Nanobody designs against an 8-oxo-dGTP diphosphatase from Clostridia

Target sequence: MAEYWDIYNKNFEKINKRVKRGDKLEDDEYHLVINAWIVNSKGEFLITQRVATKPHPLMWECTGGSAIEGDNPLDACVREIKEEVGLDIDVKTARHIGTTIRYYKNCPDILDVWLFKSDADISEITIQEEEVNDVMWADKKKILDLHYAGKFEANAFFGDVISKSEF

Starting nanobody, numbered sequentially along the chain: QVQLVESGGGLVQPGRSLRLSCAASGYPLRYLLVAWYRQAPGKQRELVASIDYRGDTDYADSVKGRFTISRDNGKNTVYLQMNSLKPEDTAVYYCNVAFNDYWGQGTQVTVSS

Co-folded model of the target and the binder:
């Protein structure tokens, strides 16, 4: 099935336009990308490793992806979490971290970053093997070690999340 | 990082109406679950009404039929219309988003003769 993106203006308002995923966006048009961090009661974050066959191979990251047509930001977070790590996250635990625009040529986006709470055990995780090579609950020190080793994909607001890992 | 400011409280007689406002900055309210809470002296804070990002609303039994929560996305503001006010509605009213640990100063509503 072809996936479509709703299009937003720079003020994060839908402009009643959709485009097929992968098609070129016009100037001042943005699609929505979410990052969904998940923290447990021990202060650990659920991070996933990208498969070797995709861009940024074997890098560790939080869950994320493009919103599809009809998604609000939280719909996209819930869907991506379910797809990548198999969790039915409780949207009522959601906290907004930050939003920014990324000015990629022909495909600019709005990055919307969220934090969720879950105490799911690692045995409850089901990775999407086409996209995810590995998964772990990692504390702040582990994530920072990965980051300083060049093995963690640190998008916008990474510092805010890692330094302020409490609810 | 959404920031919320409550306003619209005051002293009113029983049976009258007030409209509270919750003005937001830093993020579009249309994408959030926003709720009104209230806290009377000596009581725990209680949920009064909520509106989620799909527009679905919910109300405490004590206010159903009298209070209406609504959202104006153009003004990035959530309202609580409070009709047929009773003395037991006297409280400080707060708006907040799900699981935000910070509470503003709220807005005082006092219903008395």

All structures and binding effects described here come from computation, not measurement.

Design 1. The binder's Y goes to I at position 27 in CDR1, and F to W at position 99 in CDR3. Y27 lies against target F12, H96, D112 and W114 and hydrogen-bonds to D112, while F99 rests on target T93 and R95. Against the starting design, the pair is predicted to make a poorer binder. No reliable binding arrangement emerges. Isoleucine lacks the tyrosine's ring and hydroxyl, and tryptophan adds bulk, so either could be responsible.

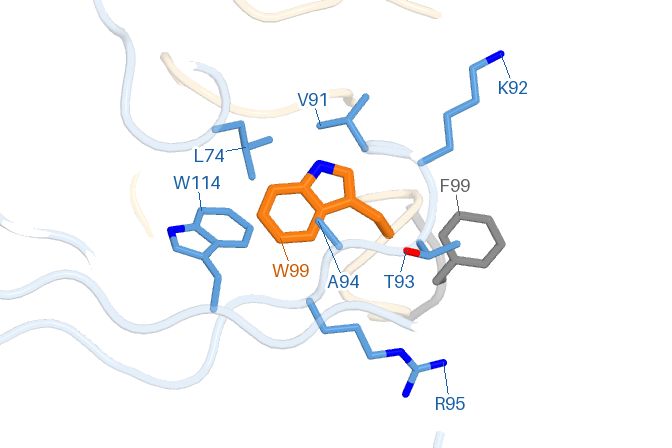
F to W at 99, overlaid on the earlier pose near target V91 to R95, with the old side chain gray, the new one orange and target residues blue. In every panel, a dashed line is a polar contact in that particular model; the text follows the consensus of the predictions, so the two can differ.

Design 2. In CDR1, R goes to S at position 30 and L to F at position 33. R30 only grazes target F12 and E13, and L33 has no lasting contact. These replacements are expected to improve binding, and this becomes the working design. S30 brushes target N72 and F33 has no stable partner, so the contacts do not explain the gain.

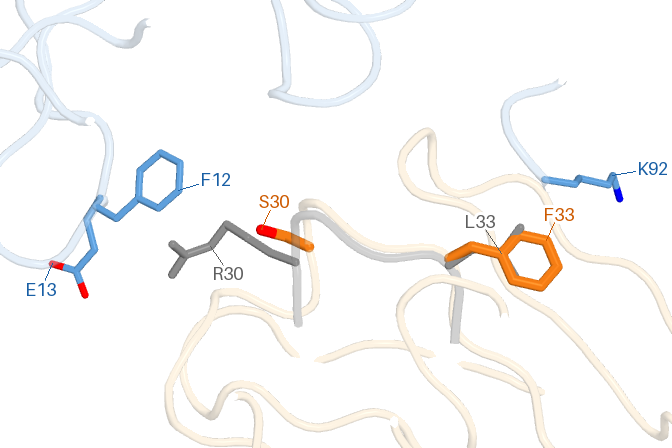
R to S at 30 and L to F at 33, with target F12, E13 and K92.

Design 3. Y goes to R at position 31 in CDR1, and F to Y at position 99. Y31 hydrogen-bonds to the backbone of target F12 and lies against F12 and P73, while F99 now sits on target V91, K92 and A94. For this variant, binding probably deteriorates sharply. The model cannot place it with confidence. A flexible, charged arginine may be a poor substitute for a ring beside two nonpolar residues, though the added hydroxyl at 99 could also contribute.

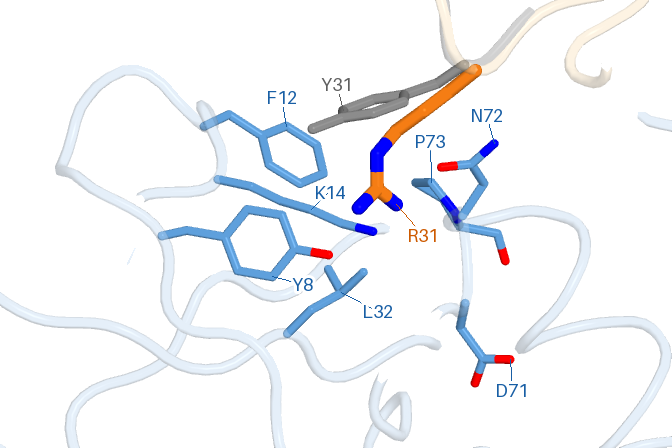
Y to R at 31, overlaid on the earlier pose near target F12, N72 and P73.

Design 4. Y goes to H at position 31, and N to F at position 100 in CDR3. Y31 holds target F12 and P73, whereas N100 only skims target R95. Carrying both replacements, the nanobody is probably a much weaker binder than the working design. Its position on the target is uncertain. Histidine keeps a ring but may be too short to make the tyrosine's backbone hydrogen bond; the effect of F100 cannot be separated.

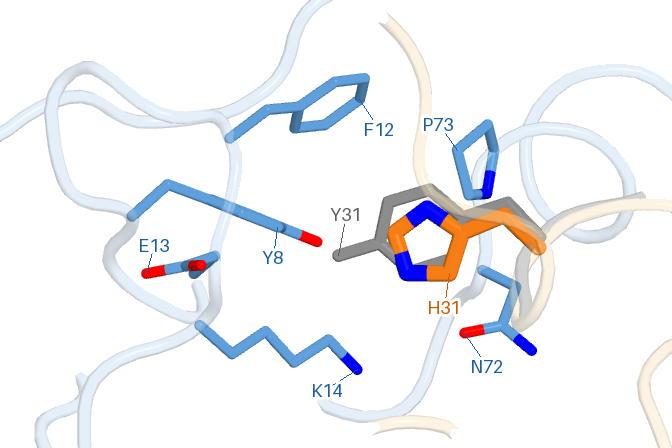
Y to H at 31, overlaid on the earlier pose beside target F12 and P73.

Design 5. D goes to N at position 101 in CDR3, where the aspartate forms a salt bridge with R95 on a target strand. Against the working design, this is predicted to leave binding about the same, and D101 stays. The neutral N101 makes no lasting contact, which suggests that the salt bridge adds little, as is common for charge pairs exposed to water.

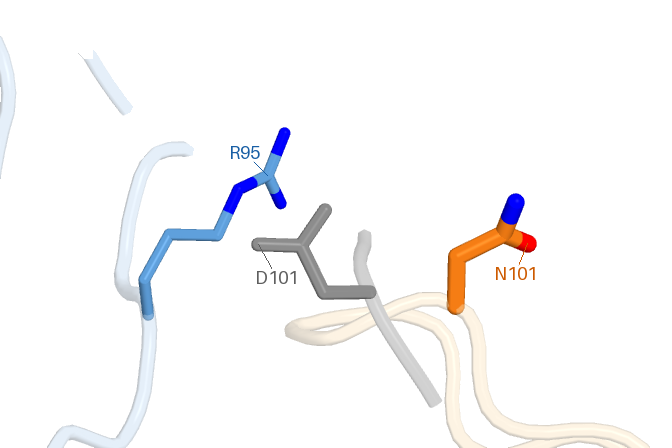
D to N at 101, with target R95.

Design 6. Y goes to F at position 27, and L to I at position 32 in CDR1. Y27 donates a hydrogen bond to target D112, and both residues lean on target W114. The pair is expected to weaken binding greatly. No dependable pose is found. Both replacements look conservative, but one removes the hydroxyl that meets D112 and the other moves a branch closer to the backbone, so this patch may demand a precise fit.

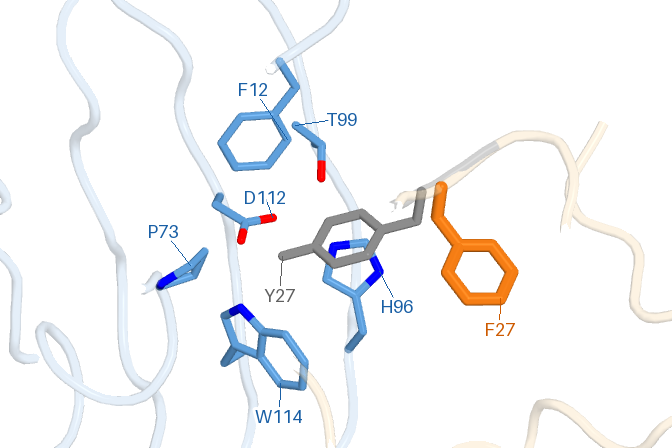
Y to F at 27, overlaid on the earlier pose among target F12, H96, D112 and W114.

Design 7. In CDR2, Y goes to F at position 53 and R to V at position 54. Y53 lies against target N72, L74 and D75 and hydrogen-bonds to D75, with which R54 forms a salt bridge. For this variant, binding probably deteriorates severely. The model settles on no trustworthy complex. Neither new side chain can hydrogen-bond, so the helical D75 plausibly suffers from losing both polar partners at once.

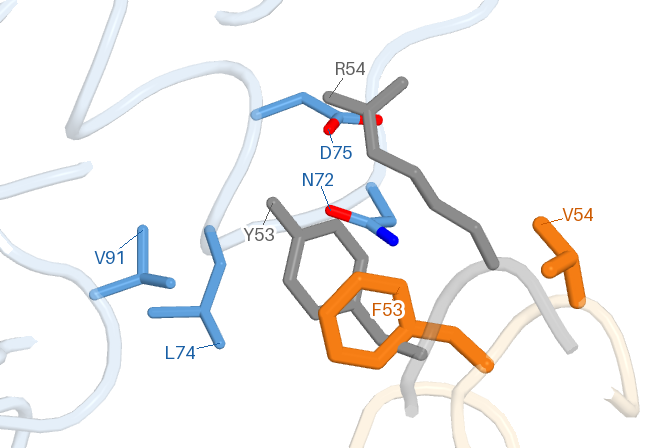
Y to F at 53 and R to V at 54, with target N72, L74, D75 and V91.

Design 8. Y goes to D at position 31, where the tyrosine contacts target F12 and P73 and bonds to the F12 backbone. Carrying this replacement, the nanobody is probably a far weaker binder than the working design. It cannot be placed reliably, and this time the loss traces to position 31 alone. Aspartate, arginine and histidine all lack tyrosine's combination of a broad nonpolar ring and a distant hydroxyl, which this site seems to need.

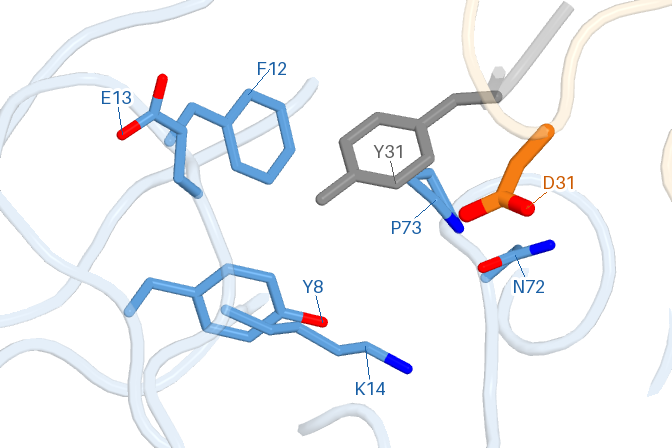
Y to D at 31, overlaid on the earlier pose near target F12, E13 and P73.

Design 9. Y goes to I at position 27, and F to R at position 99. Y27 spans target F12, H96, D112 and W114, and F99 covers target V91, K92 and A94. Against the working design, the pair is predicted to make a much poorer binder. Again no clear pose emerges. The I27 shared with design 1 is a likely cause, although R99 also brings positive charge toward target K92 and R95.

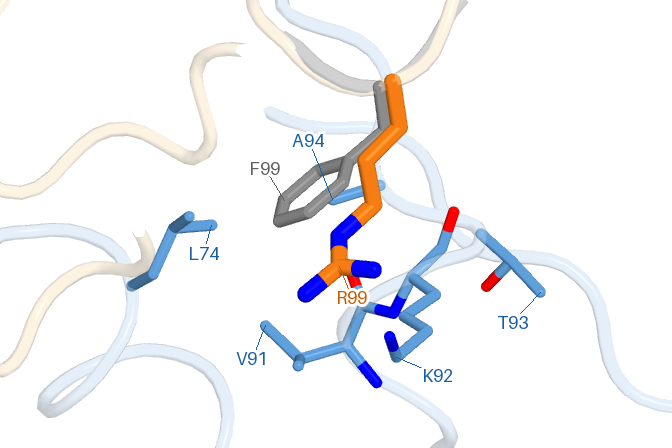
F to R at 99, overlaid on the earlier pose near target V91, K92 and A94.

Design 10. Y goes to R at position 27, and D to G at position 101. Y27 hydrogen-bonds to target D112 amid aromatic neighbours, and D101 pairs with target R95. These replacements are expected to weaken binding heavily. The binding geometry is unresolved. Arginine could in principle pair with D112 but may not reproduce the ring's packing. Since design 5 tolerates losing the charge at 101, suspicion falls on R27, though glycine could also loosen CDR3.

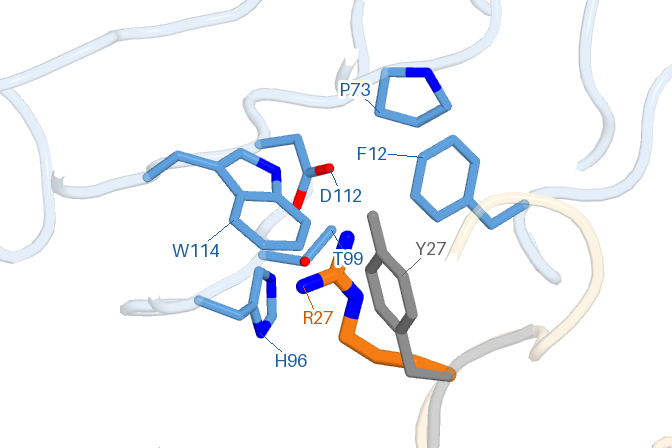
Y to R at 27, overlaid on the earlier pose near target F12, H96, D112 and W114.

Design 11. F goes to G at position 99, and N to Q at position 100. F99 rests on target V91, K92 and A94, and N100 just reaches target R95. For this variant, binding probably persists about unchanged, and neither replacement is kept. G99 grazes target A94 and R95, Q100 has no regular partner, and the binder's F33 now meets target K92. The ring at 99 appears dispensable, perhaps because F33 partly compensates.

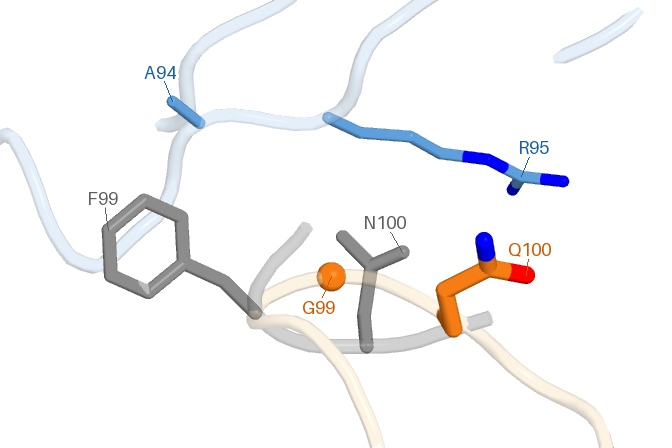
F to G at 99 and N to Q at 100 beside target A94 and R95, with the old binder overlaid on the new pose.

Design 12. N goes to E at position 100, where the asparagine makes only glancing contact with target R95. Carrying E100, the nanobody is probably no different a binder from the working design, which keeps N100. The glutamate lies against R95 without forming a salt bridge. As with design 5, charge near this arginine seems to matter little.

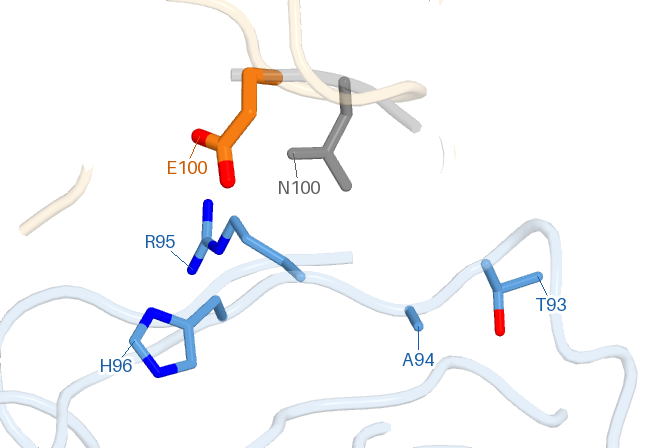
N to E at 100, with target T93 to H96.

Design 13. F goes to N at position 99, where the ring lies on target V91, K92 and A94. Against the working design, this is predicted to make a better binder, and it is carried forward. N99 hydrogen-bonds to the backbone of target K92, T93 and A94, rests against A94 and R95, and bonds to R95 through its own backbone. The binder's Y53 loses some packing on target D75. The target passes from helix to strand here, and a small amide likely satisfies exposed backbone groups as the other side chains tried cannot.

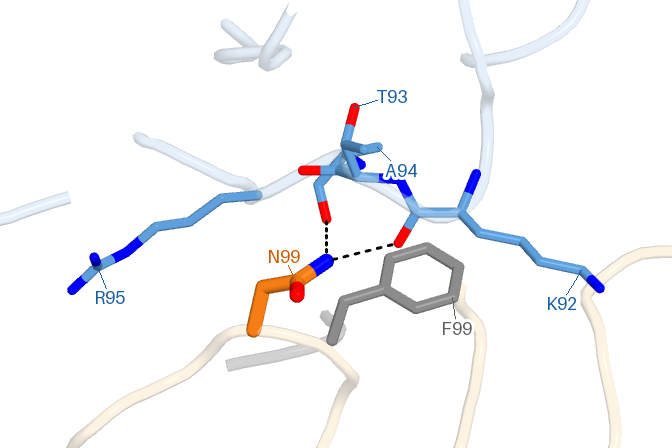
F to N at 99 beside target K92 to R95, with the old binder overlaid on the new pose.

Design 14. In CDR3, A goes to Y at position 98 and N to Q at position 100. A98 lightly touches target A94, and N100 now has no consistent contact. The pair is expected to improve binding, and both enter the working design. Y98 only brushes target K92 and A94, and Q100 finds no stable partner. The contacts leave the gain unexplained, and neither replacement can be credited alone.

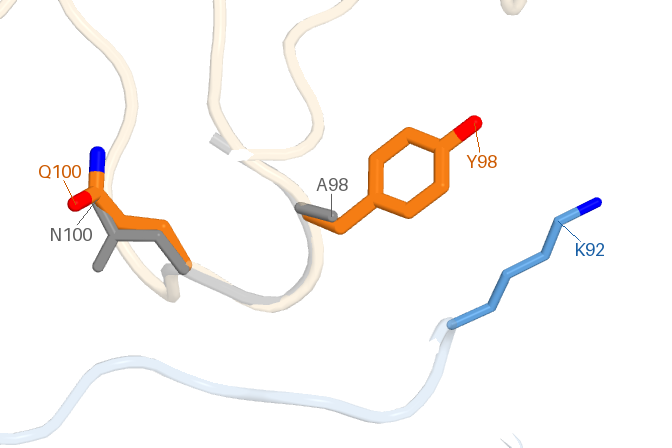
A to Y at 98 and N to Q at 100, with target K92.

Design 15. P goes to G at position 28 in CDR1, and Y to W at position 53. P28 sits against target F12, while Y53 lies on target L74 and V91 and hydrogen-bonds to D75. For this variant, binding probably deteriorates markedly. G28 loses the F12 contact. W53 keeps the tyrosine's contacts and adds packing on D75, but the binder's F33 loses its hold on L74 and V91. The larger ring may displace F33, and glycine may make CDR1 too flexible.

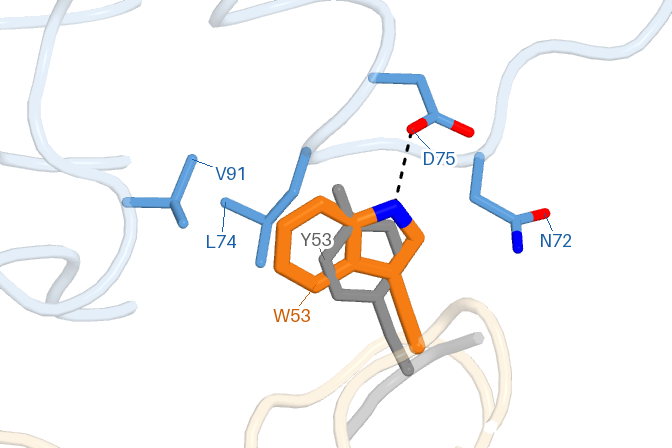
Y to W at 53, with target N72, L74, D75 and V91.

Design 16. Y goes to M at position 27, and Y to V at position 98. Y27 contacts target F12, H96, D112 and W114, while Y98 skims target K92 and A94. Carrying both, the nanobody is probably a much weaker binder than the working design. M27 keeps F12 and H96 but loses W114 and D112, hydrogen bond included, and V98 grazes only A94. The losses at 27 offer the likelier explanation, though that position is never changed alone.

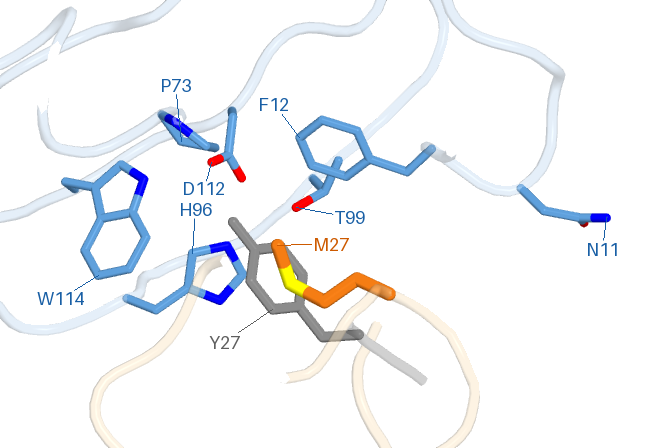
Y to M at 27, with target F12, H96, D112 and W114.

The best overall is design 14, which carries S30, F33, Y98, N99 and Q100. It is predicted to bind far better than the start, with a confidently modelled interface.

Final sequence: QVQLVESGGGLVQPGRSLRLSCAASGYPLSYLFVAWYRQAPGKQRELVASIDYRGDTDYADSVKGRFTISRDNGKNTVYLQMNSLKPEDTAVYYCNVYNQDYWGQGTQVTVSS

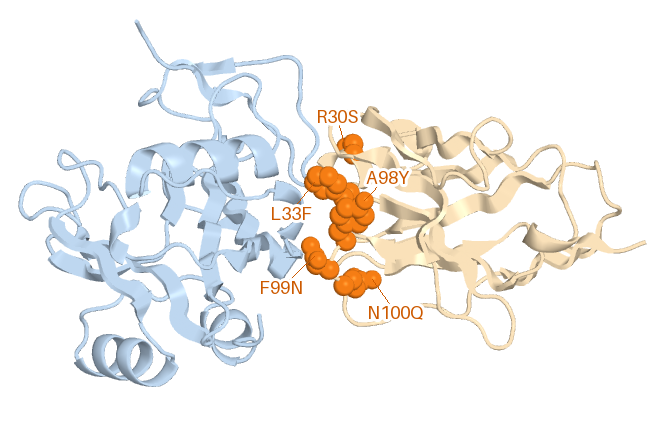
The final complex, with the target pale blue, the binder pale orange and side chains that differ from the start as orange spheres.

The predictions favor keeping the CDR1 tyrosines, each offering a ring for packing and a hydroxyl for hydrogen bonding. Binder Y27 serves target F12, H96, D112 and W114, with P28 on F12 and L32 on W114 alongside it. Binder Y31 serves target P73 and F12, including its backbone. Every design that replaces either tyrosine is predicted to bind worse, although only Y31 is tested alone.

On the helical side, the predictions favor Y53 as a hydrogen-bond partner for target D75, next to F33, which in the final model rests on target L74, V91 and K92. At binder position 99 they favor a small amide that engages the backbone of target K92 to A94. Y98, Q100 and S30 come with predicted gains but have no clear contact role, and tuning charge near target R95 makes little difference. The predictions argue against replacing the CDR1 tyrosines, stripping both polar partners from D75, or combining a bulkier ring at 53 with glycine at 28.